Working through a minibinder against a winged helix-turn-helix regulator

The target is a winged helix-turn-helix transcriptional regulator from Demequina, possibly shown as one domain of the full protein.

Target sequence: MSDQKSPRCRVDDEDLAEILDLLANRWTVVTVTALEQGRSRFGEVRDMTGMSAQLQSKTLKRLEASGLVDRTVYAEVPPRVEYELSSLGESLCPVMRSINGWADEHADEVIAARAARAVDA

Starting binder, 82 residues: SPEAAMEARALISMRFLWRLQDTPPGQPERALDVVRDFVRRMEAAGLKVDAPLKKYVVKRFAKHIQDPEATERARRILAAAQ

This is the structural model for those sequences.
């Protein structure tokens, strides 16, 4: 069961769960999507997301801490702060697009199944 | 509720961006349909497309499509939205 028997080390279960929780968080997905279009100020990200300032700030801090977002402070008066996806954050975009593409393609089927099961309950 | 409205706005906006990105820049009519769908979905959810969101959508459309005539048409579609 050791990673010594694999050419590639495996992420341990707790770290994998934390990564999956981050990626499944809708505010992560929305914020990464907003930044996919390029470097943005805090206000520009919120123009799209409509998130409260507190929620948007927490989300950006999580993404920065996880290496998905780079935050740059320009020494101006007042200081200008911009956010952009890191290389790692950019590598996540196709993954998110694939997941959302599946959801978009199959939404009617999922909704129909859910409706059928709610009636039987 | 204010929380449900915030969530719906964010998700509808995110779906708009994905669909815009999936539209080749050489197909501005498809991109304009994506803008019309965005407005339709916002209205169906009872949400106003406020000025900050209109500005954001126009900016992203312009950057992706790089067609000033199509961008002005997108601006007009958003201006007609409630």

Every structure here is computed rather than measured, and each reported effect rests on how a structure prediction model scores the interface.

1. How would you characterise the impact of A10L on the bound state? The bound state is predicted to be strongly destabilised, so the starting design remains the current lead. Ala10 sits on the binder's helix 1, where its small side chain packs against the target's Val30 and Thr49. With leucine there, the model no longer settles on a reliable placement, so no new contacts can be read. A likely reason is size: leucine is much bulkier than alanine, and this spot may have little room to spare.

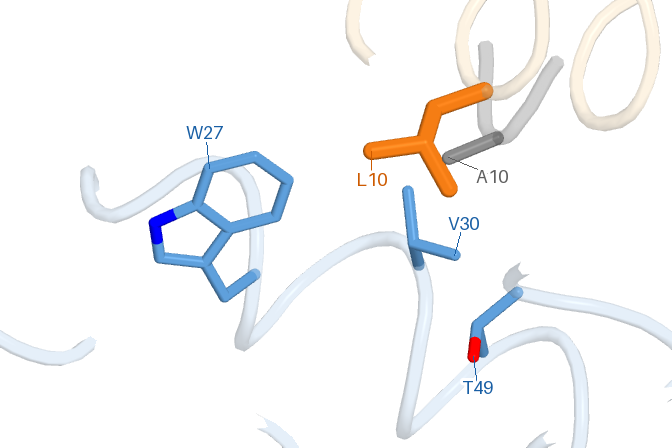
Close-up of A10L near target residues Trp27, Val30 and Thr49, with the old side chain in gray, the new one in orange and the target in blue. Only one of the repeated predictions is pictured each time, with dashes for its possible hydrogen bonds; the discussion ignores those that don't recur across predictions.

2. Is R9K + K59F a neutral change as far as binding goes? No, it is predicted to be severely detrimental, and the current lead stands. In the lead, the side chain of Arg9 on helix 1 hydrogen-bonds to the backbone of the target's Asp47 and packs on Gly50, while Lys59 on helix 3 forms a salt bridge with the target's Glu44. The double mutant has no dependable pose. Phenylalanine cannot replace a positive charge facing Glu44, which may be part of the problem, but the two mutations came together and the blame cannot be divided.

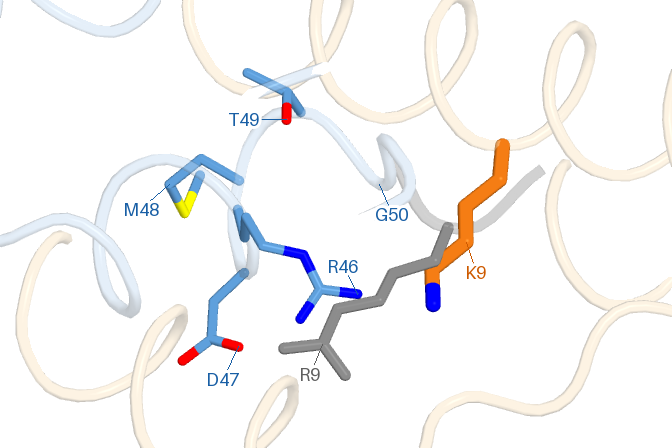
Close-up of R9K near target residues Arg46, Asp47, Met48, Thr49 and Gly50.

3. State how the L53R substitution alters the interaction between the binder and the target. The interaction is predicted to be diminished, and the current lead is kept. Leu53, on the binder's helix 3, only grazes the target's Asp47 and Met48. Arg53 does more on paper: its side chain hydrogen-bonds to the backbone of Asp47, and elsewhere the binder's Arg19 gains a salt bridge with the target's Asp104. Yet Arg9 loses its own bond to the Asp47 backbone, Met6 leaves Gly50, and Ala10 trades Val30 for Trp27. Perhaps the new arginine simply displaces a better-placed one.

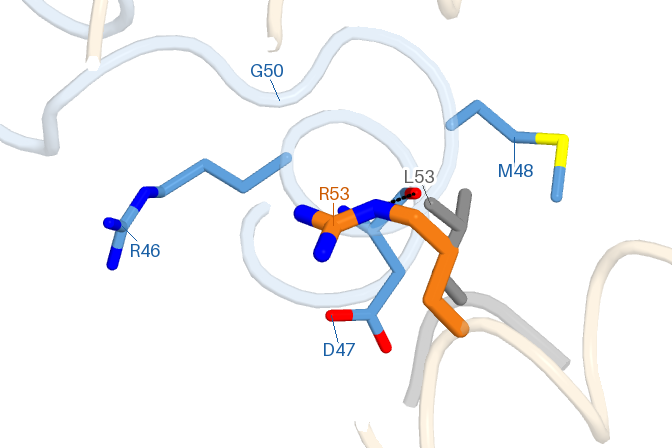
Close-up of L53R near target residues Arg46, Asp47, Met48 and Gly50.

4. I need a binder at least as good as the current lead. Does the E7L variant clear that bar? Yes, it is predicted to match it, though with no real gain, so the lead does not change. Glu7 on helix 1 packs on the target's Arg26 and Trp27 and forms a salt bridge with Arg26. Leu7 gives up the salt bridge but still packs on both residues. Around it, the binder's Glu3 reaches Trp27, Leu17 reaches Gln37, and the backbone of Trp18 bonds to Arg97. Leucine's greasy surface against Trp27 may offset the lost charge pairing.

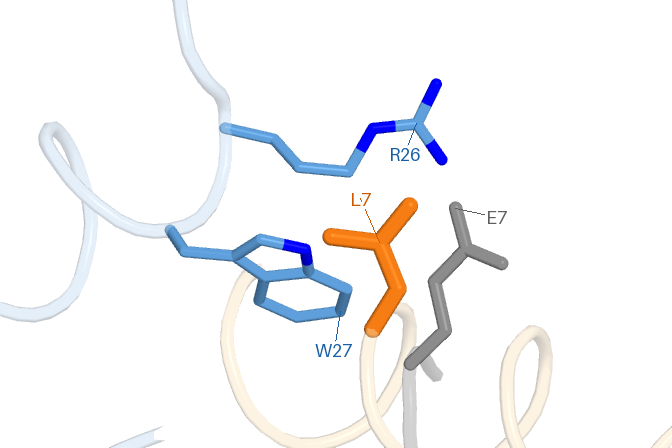
Close-up of E7L near target residues Arg26 and Trp27.

5. Before I put R9E on the order sheet, tell me: does it hurt binding to the target? Yes, binding is predicted to suffer badly, and the current lead is retained. Arg9 is the helix 1 residue whose side chain bonds to the backbone of the target's Asp47 while packing on Gly50. Once it becomes glutamate, the model finds no trustworthy arrangement of the two proteins. The charge is a plausible culprit, since the mutation replaces a positive side chain with a negative one right beside the target's acidic Asp47.

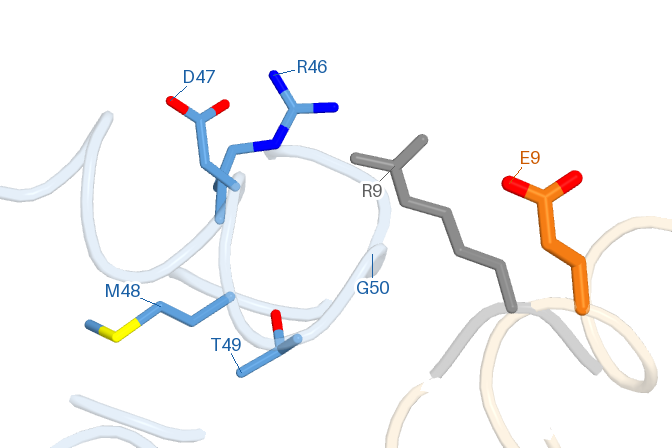
Close-up of R9E near target residues Arg46, Asp47, Met48, Thr49 and Gly50.

6. If we introduced L53F, should we expect the binder to improve? No, expect a decline; the current lead holds. Phe53 turns the loose touch of Leu53 into real packing on the target's Met48, and the binder's Met6 picks up Ser52. The cost appears on helix 1, where Glu7 no longer packs on Arg26, Ala10 loses Thr49 and Ser13 loses Met48. The larger aromatic ring may be pushing the helices slightly out of register with the target, so one better contact is paid for with several others.

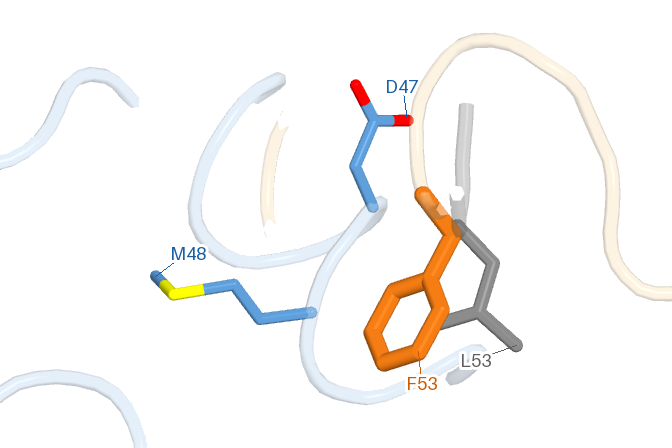
Close-up of L53F near target residues Asp47 and Met48.

7. How would you characterise the impact of R60T on the bound state? The bound state is predicted to be stabilised, and R60T becomes the current lead. Arg60 on helix 3 packs on the target's Gln37 and hydrogen-bonds to Ser40. Thr60 keeps the packing and drops the bond. The binder's Leu17 now packs on Gln37 as well, while Met6 loses Gly50. A shorter side chain may leave room for Leu17 to approach, but the contacts gained and lost nearly balance, so they do not fully account for the improvement.

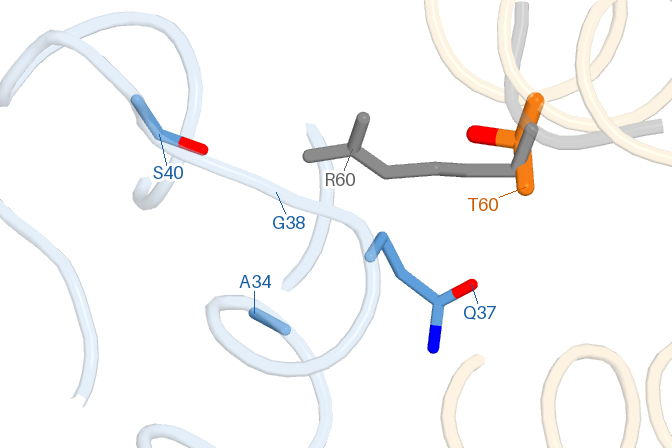
Close-up of R60T near target residues Ala34, Gln37, Gly38 and Ser40.

8. Is W18Q a neutral change as far as binding goes? No, it is predicted to be beneficial, and it joins R60T in the current lead. Trp18, on helix 1, packs on the target's Val29, Thr33 and Asn100. Gln18 gives up the first two but both packs on and hydrogen-bonds to Asn100. Although the contact list is shorter, its chemistry looks better matched: glutamine's polar end suits the polar side chain of Asn100, something a large aromatic ring does less well.

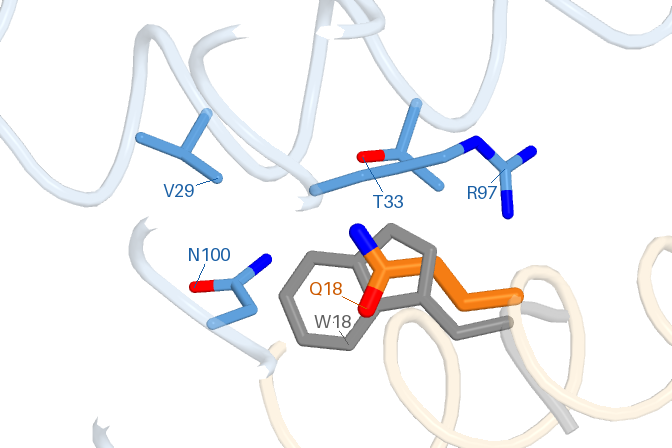
Close-up of W18Q near target residues Val29, Thr33, Arg97 and Asn100.

9. State how the A10L substitution alters the interaction between the binder and the target. The interaction is predicted to be greatly diminished, so the current lead stays. This is the mutation from step 1, now tried with Thr60 and Gln18 in place. Ala10 still packs on the target's Val30 and Thr49, and leucine again leaves the model without a pose to rely on. The two changes since then have not made the position tolerant, which fits the idea that the space beside Ala10 is tight.

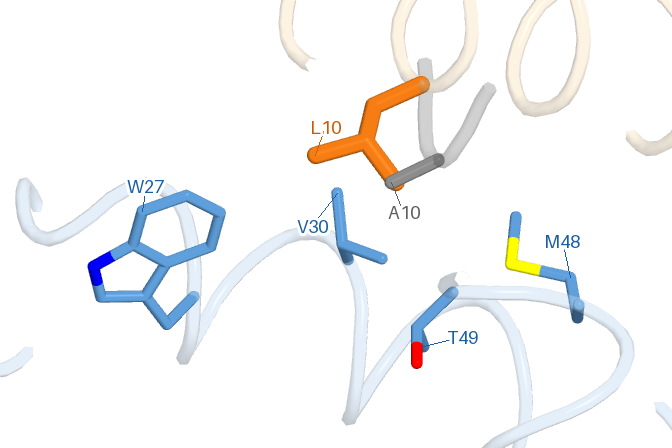
Close-up of A10L near target residues Trp27, Val30, Met48 and Thr49.

10. I need a binder at least as good as the current lead. Does the M14R variant clear that bar? No, it is predicted to fall far short, and the lead is unchanged. Met14 lies on helix 1 and packs on the target's Val29, Val30 and Thr33, a largely greasy patch. With arginine there, no convincing pose emerges. The probable reason is that a charged side chain is poorly suited to a place where methionine was covering two valines.

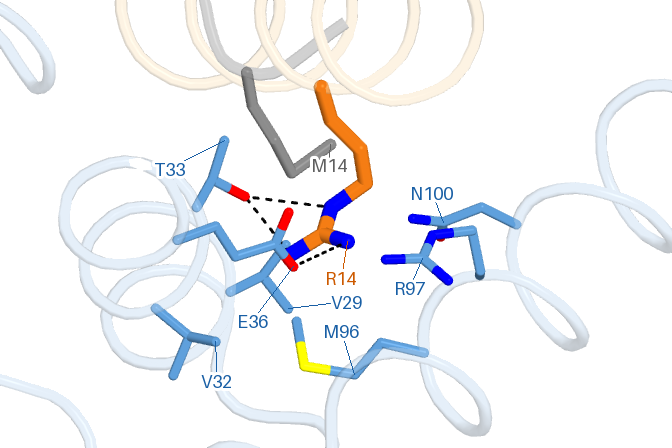
Close-up of M14R near target residues Val29, Val32, Thr33, Glu36, Met96, Arg97 and Asn100.

11. Before I put S13L + M14N on the order sheet, tell me: does it hurt binding to the target? Yes, binding is predicted to suffer heavily, and the current lead carries on. In that lead, the side chain of Ser13 hydrogen-bonds to the backbone of the target's Met48 and packs on the same residue, next to Met14 on its valine patch. The double mutant yields no reliable pose. Leucine cannot make Ser13's side-chain bond, and asparagine is a polar replacement for a greasy residue; either could be responsible, and this pairing does not separate them.

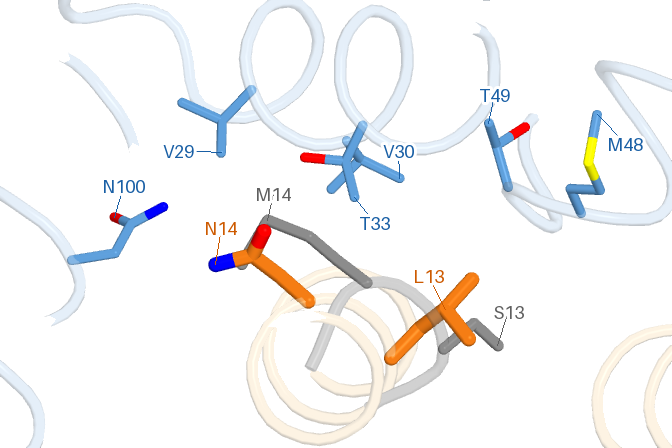
Close-up of M14N and S13L near target residues Val29, Val30, Thr33, Met48, Thr49 and Asn100.

12. If we introduced R9E, should we expect the binder to improve? No, expect a steep decline; the current lead remains. The mutation was seen in step 5, and here it meets Thr60 and Gln18. Arg9 is still bonded through its side chain to the backbone of the target's Asp47 and packed on Gly50, and glutamate once more leaves the complex without a settled pose. The same inference serves: a negative charge is unwelcome near Asp47, whatever has changed at positions 18 and 60.

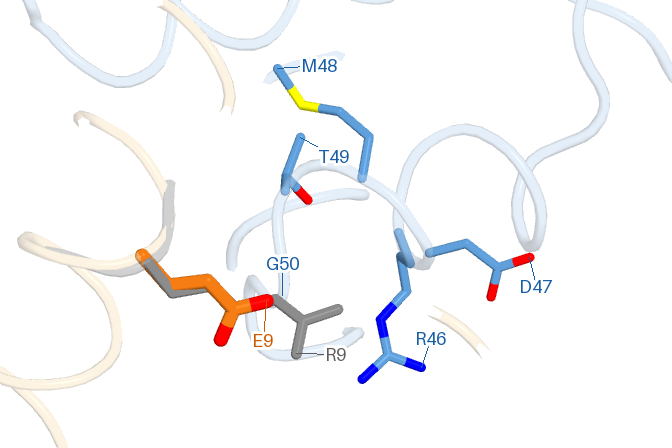
Close-up of R9E, laid onto the earlier design's pose, near target residues Arg46, Asp47, Met48, Thr49 and Gly50.

13. How would you characterise the impact of R9E + R15I on the bound state? The bound state is predicted to be strongly destabilised, and the current lead is untouched. Arg15, also on helix 1, forms a salt bridge with the target's Asp104; isoleucine has no charge with which to keep it. Again there is no pose to read. Since R9E alone gives a similarly large loss, it may explain most of this one, and the separate effect of R15I stays unknown.

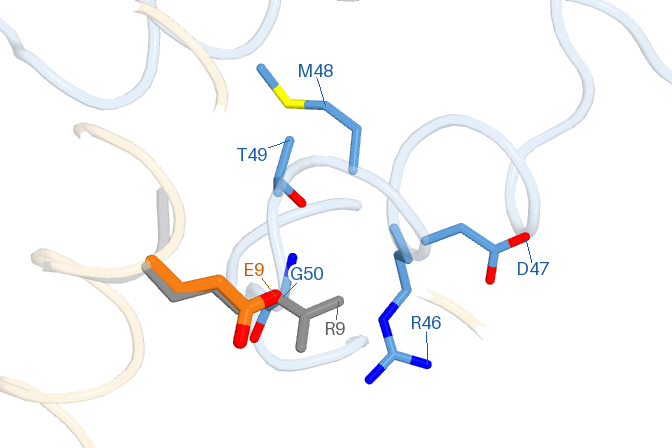
Close-up of R9E, laid onto the earlier design's pose, near target residues Arg46, Asp47, Met48, Thr49 and Gly50.

14. Is M6L a neutral change as far as binding goes? No, it is predicted to be detrimental, and the current lead is kept. Met6, near the start of helix 1, packs on the target's Trp27, Met51 and Leu55. Leu6 holds on to Trp27 and Met51 and adds Gly50, but loses Leu55. Farther along the helix, Ser13 also loses its bond to the backbone of Met48. Both side chains are greasy, so shape is the likelier issue: leucine is shorter and may not reach as far as methionine.

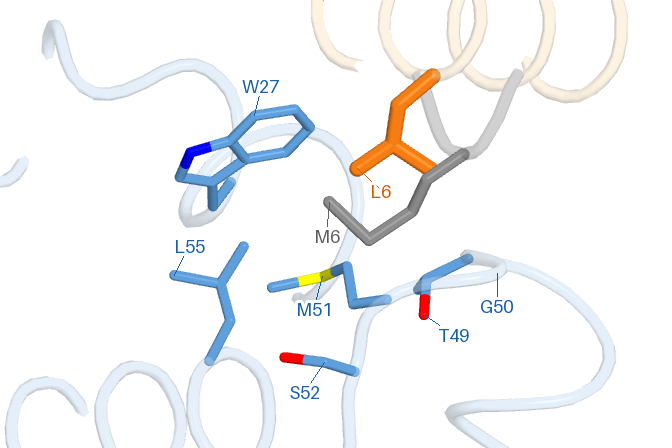
Close-up of M6L near target residues Trp27, Thr49, Gly50, Met51, Ser52 and Leu55.

15. State how the Y56Q substitution alters the interaction between the binder and the target. The interaction is predicted to be enhanced, and Y56Q enters the current lead beside R60T and W18Q. Tyr56 on helix 3 packs on the target's Asp47 and Met48. Gln56 packs on Glu44 and Asp47 instead. Its neighbours also gain: Leu17 meets Ala34, Gln18 meets Thr33, and Leu53 now packs on Met48. Glutamine is smaller than tyrosine, which may let the surrounding binder residues settle closer to the target.

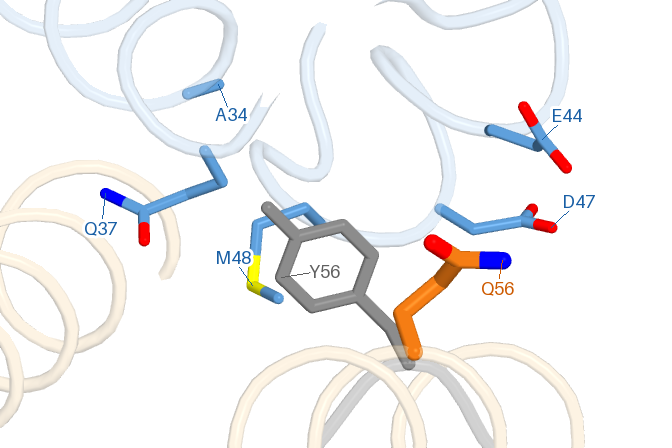
Close-up of Y56Q near target residues Ala34, Gln37, Glu44, Asp47 and Met48.

16. I need a binder at least as good as the current lead. Does the E7L + D22E variant clear that bar? No, it is predicted to fall short, so the lead stands. Leu7 keeps its packing on the target's Arg26 and Trp27 without the salt bridge to Arg26. Asp22, at the far end of helix 1, loses its salt bridge with Arg97, and Glu22 finds no lasting partner. Ala10 also leaves Trp27, and Thr60 leaves Gln37. E7L alone was about neutral in an earlier background, which casts suspicion on D22E, perhaps because the longer side chain places its charge poorly, but does not prove it.

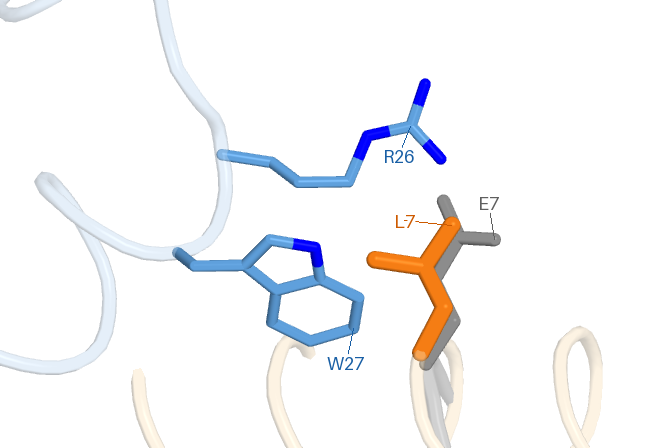
Close-up of E7L near target residues Arg26 and Trp27.

17. Before I put A62S on the order sheet, tell me: does it hurt binding to the target? No, it is predicted to be essentially neutral, and the current lead is left as it is. Position 62 is on helix 3 but has no lasting contact with the target, either as alanine or as serine. A small side chain replaced by another small one, away from the interface, gives the target little to respond to.

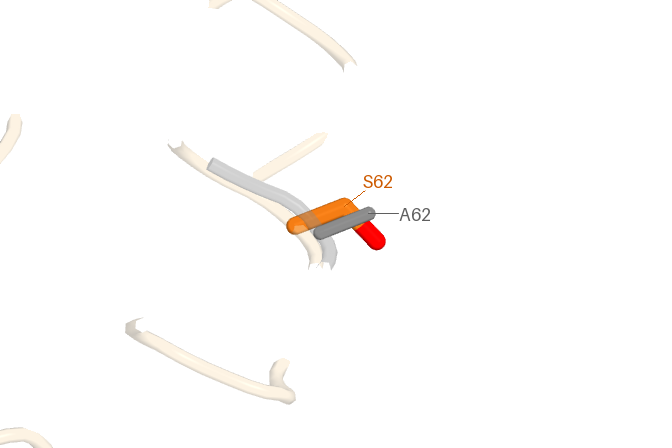
Close-up of A62S, with no target residue close enough to be drawn.

18. If we introduced G26S + T60R, should we expect the binder to improve? Yes, improvement is expected, and both mutations enter the current lead. Position 26, in a binder loop, touches nothing on the target before or after. Thr60 packs on the target's Gln37; Arg60 does too, adds Met48, bonds through its side chain to the backbone of Ala34, and bonds through its own backbone to Gln37. Phe16 and Val57 gain Met48 and Gln18 bonds to Thr33, while Leu17 loses Gln37. Arginine was the weaker choice here in step 7, but Trp18 and Tyr56 have since become smaller glutamines, which may give it a better setting. Any share due to Ser26 is unresolved.

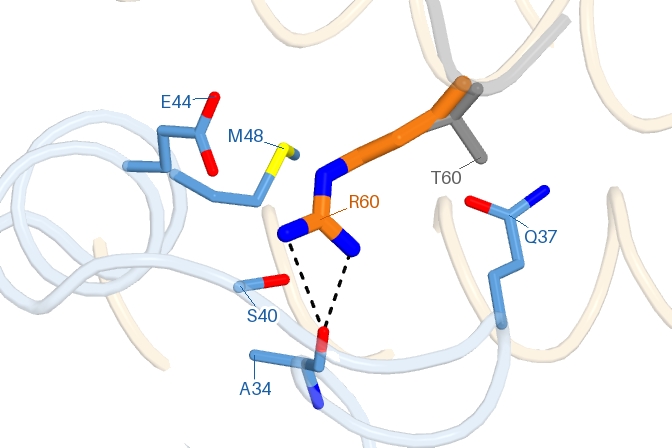
Close-up of T60R near target residues Ala34, Gln37, Ser40, Glu44 and Met48.

19. How would you characterise the impact of A10L on the bound state? The bound state is predicted to be strongly destabilised, and the current lead survives. This time the contacts can be read. Ala10 packs on the target's Trp27 and Val30; Leu10 packs on both and adds Thr49 and Met51, while Met14 gains Asn100. In exchange, Met6 loses Met51 and Ser52, and Glu7 loses its packing on Trp27. The bulkier side chain seems to win contacts by crowding out its neighbours', though these losses look modest for so large a drop.

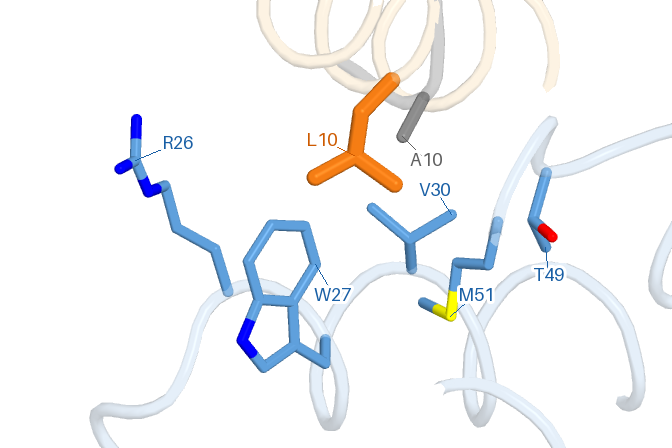
Close-up of A10L near target residues Arg26, Trp27, Val30, Thr49 and Met51.

The best design overall is therefore the lead from step 18. It differs from the start by W18Q, G26S and Y56Q, with position 60 back to arginine, and it is predicted to be far better than the starting binder.

Final binder: SPEAAMEARALISMRFLQRLQDTPPSQPERALDVVRDFVRRMEAAGLKVDAPLKKQVVKRFAKHIQDPEATERARRILAAAQ

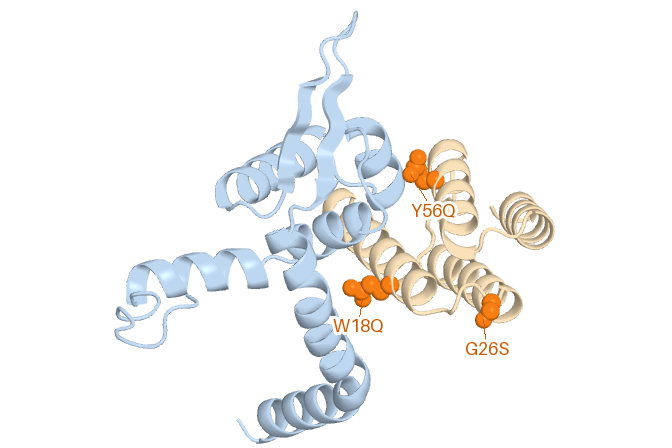
The whole final complex, with the target in pale blue, the binder in pale orange and the side chains that differ from the start as orange spheres.

What does this target want from a binder? The predictions favor a helix that lays greasy side chains along Trp27, Val29, Val30, Met51 and Leu55 of the target. Methionine serves at binder positions 6 and 14: leucine is worse at 6, and arginine fails at 14. Position 10 should stay small, since leucine fails in three backgrounds. Position 9 calls for arginine beside Asp47; glutamate fails each time, while lysine was tried only alongside K59F and remains open.

Around that core, the predictions favor matched polar partners. Ser13 bonds to the Met48 backbone, Arg15 pairs with Asp104, Asp22 with Arg97, and Lys59 with Glu44. These four look worth keeping, though each was changed only in combination. Glu7 pairs with Arg26 but seems less critical, since leucine alone costs little. Glutamine is preferred over a bulky aromatic at 18, near Thr33 and Asn100, and at 56, near Glu44 and Asp47. Leu53 is best left alone, as both arginine and phenylalanine there disturb helix 1.

Position 60 teaches caution: threonine beats arginine in the first setting, and arginine returns in a winning pair later, so a side chain is best judged again when its neighbours change. Above all, the predictions advise against adding bulk at position 10, putting charge on the valine patch or placing a negative charge beside Asp47. They also warn that a new contact is no gain if it costs better ones nearby.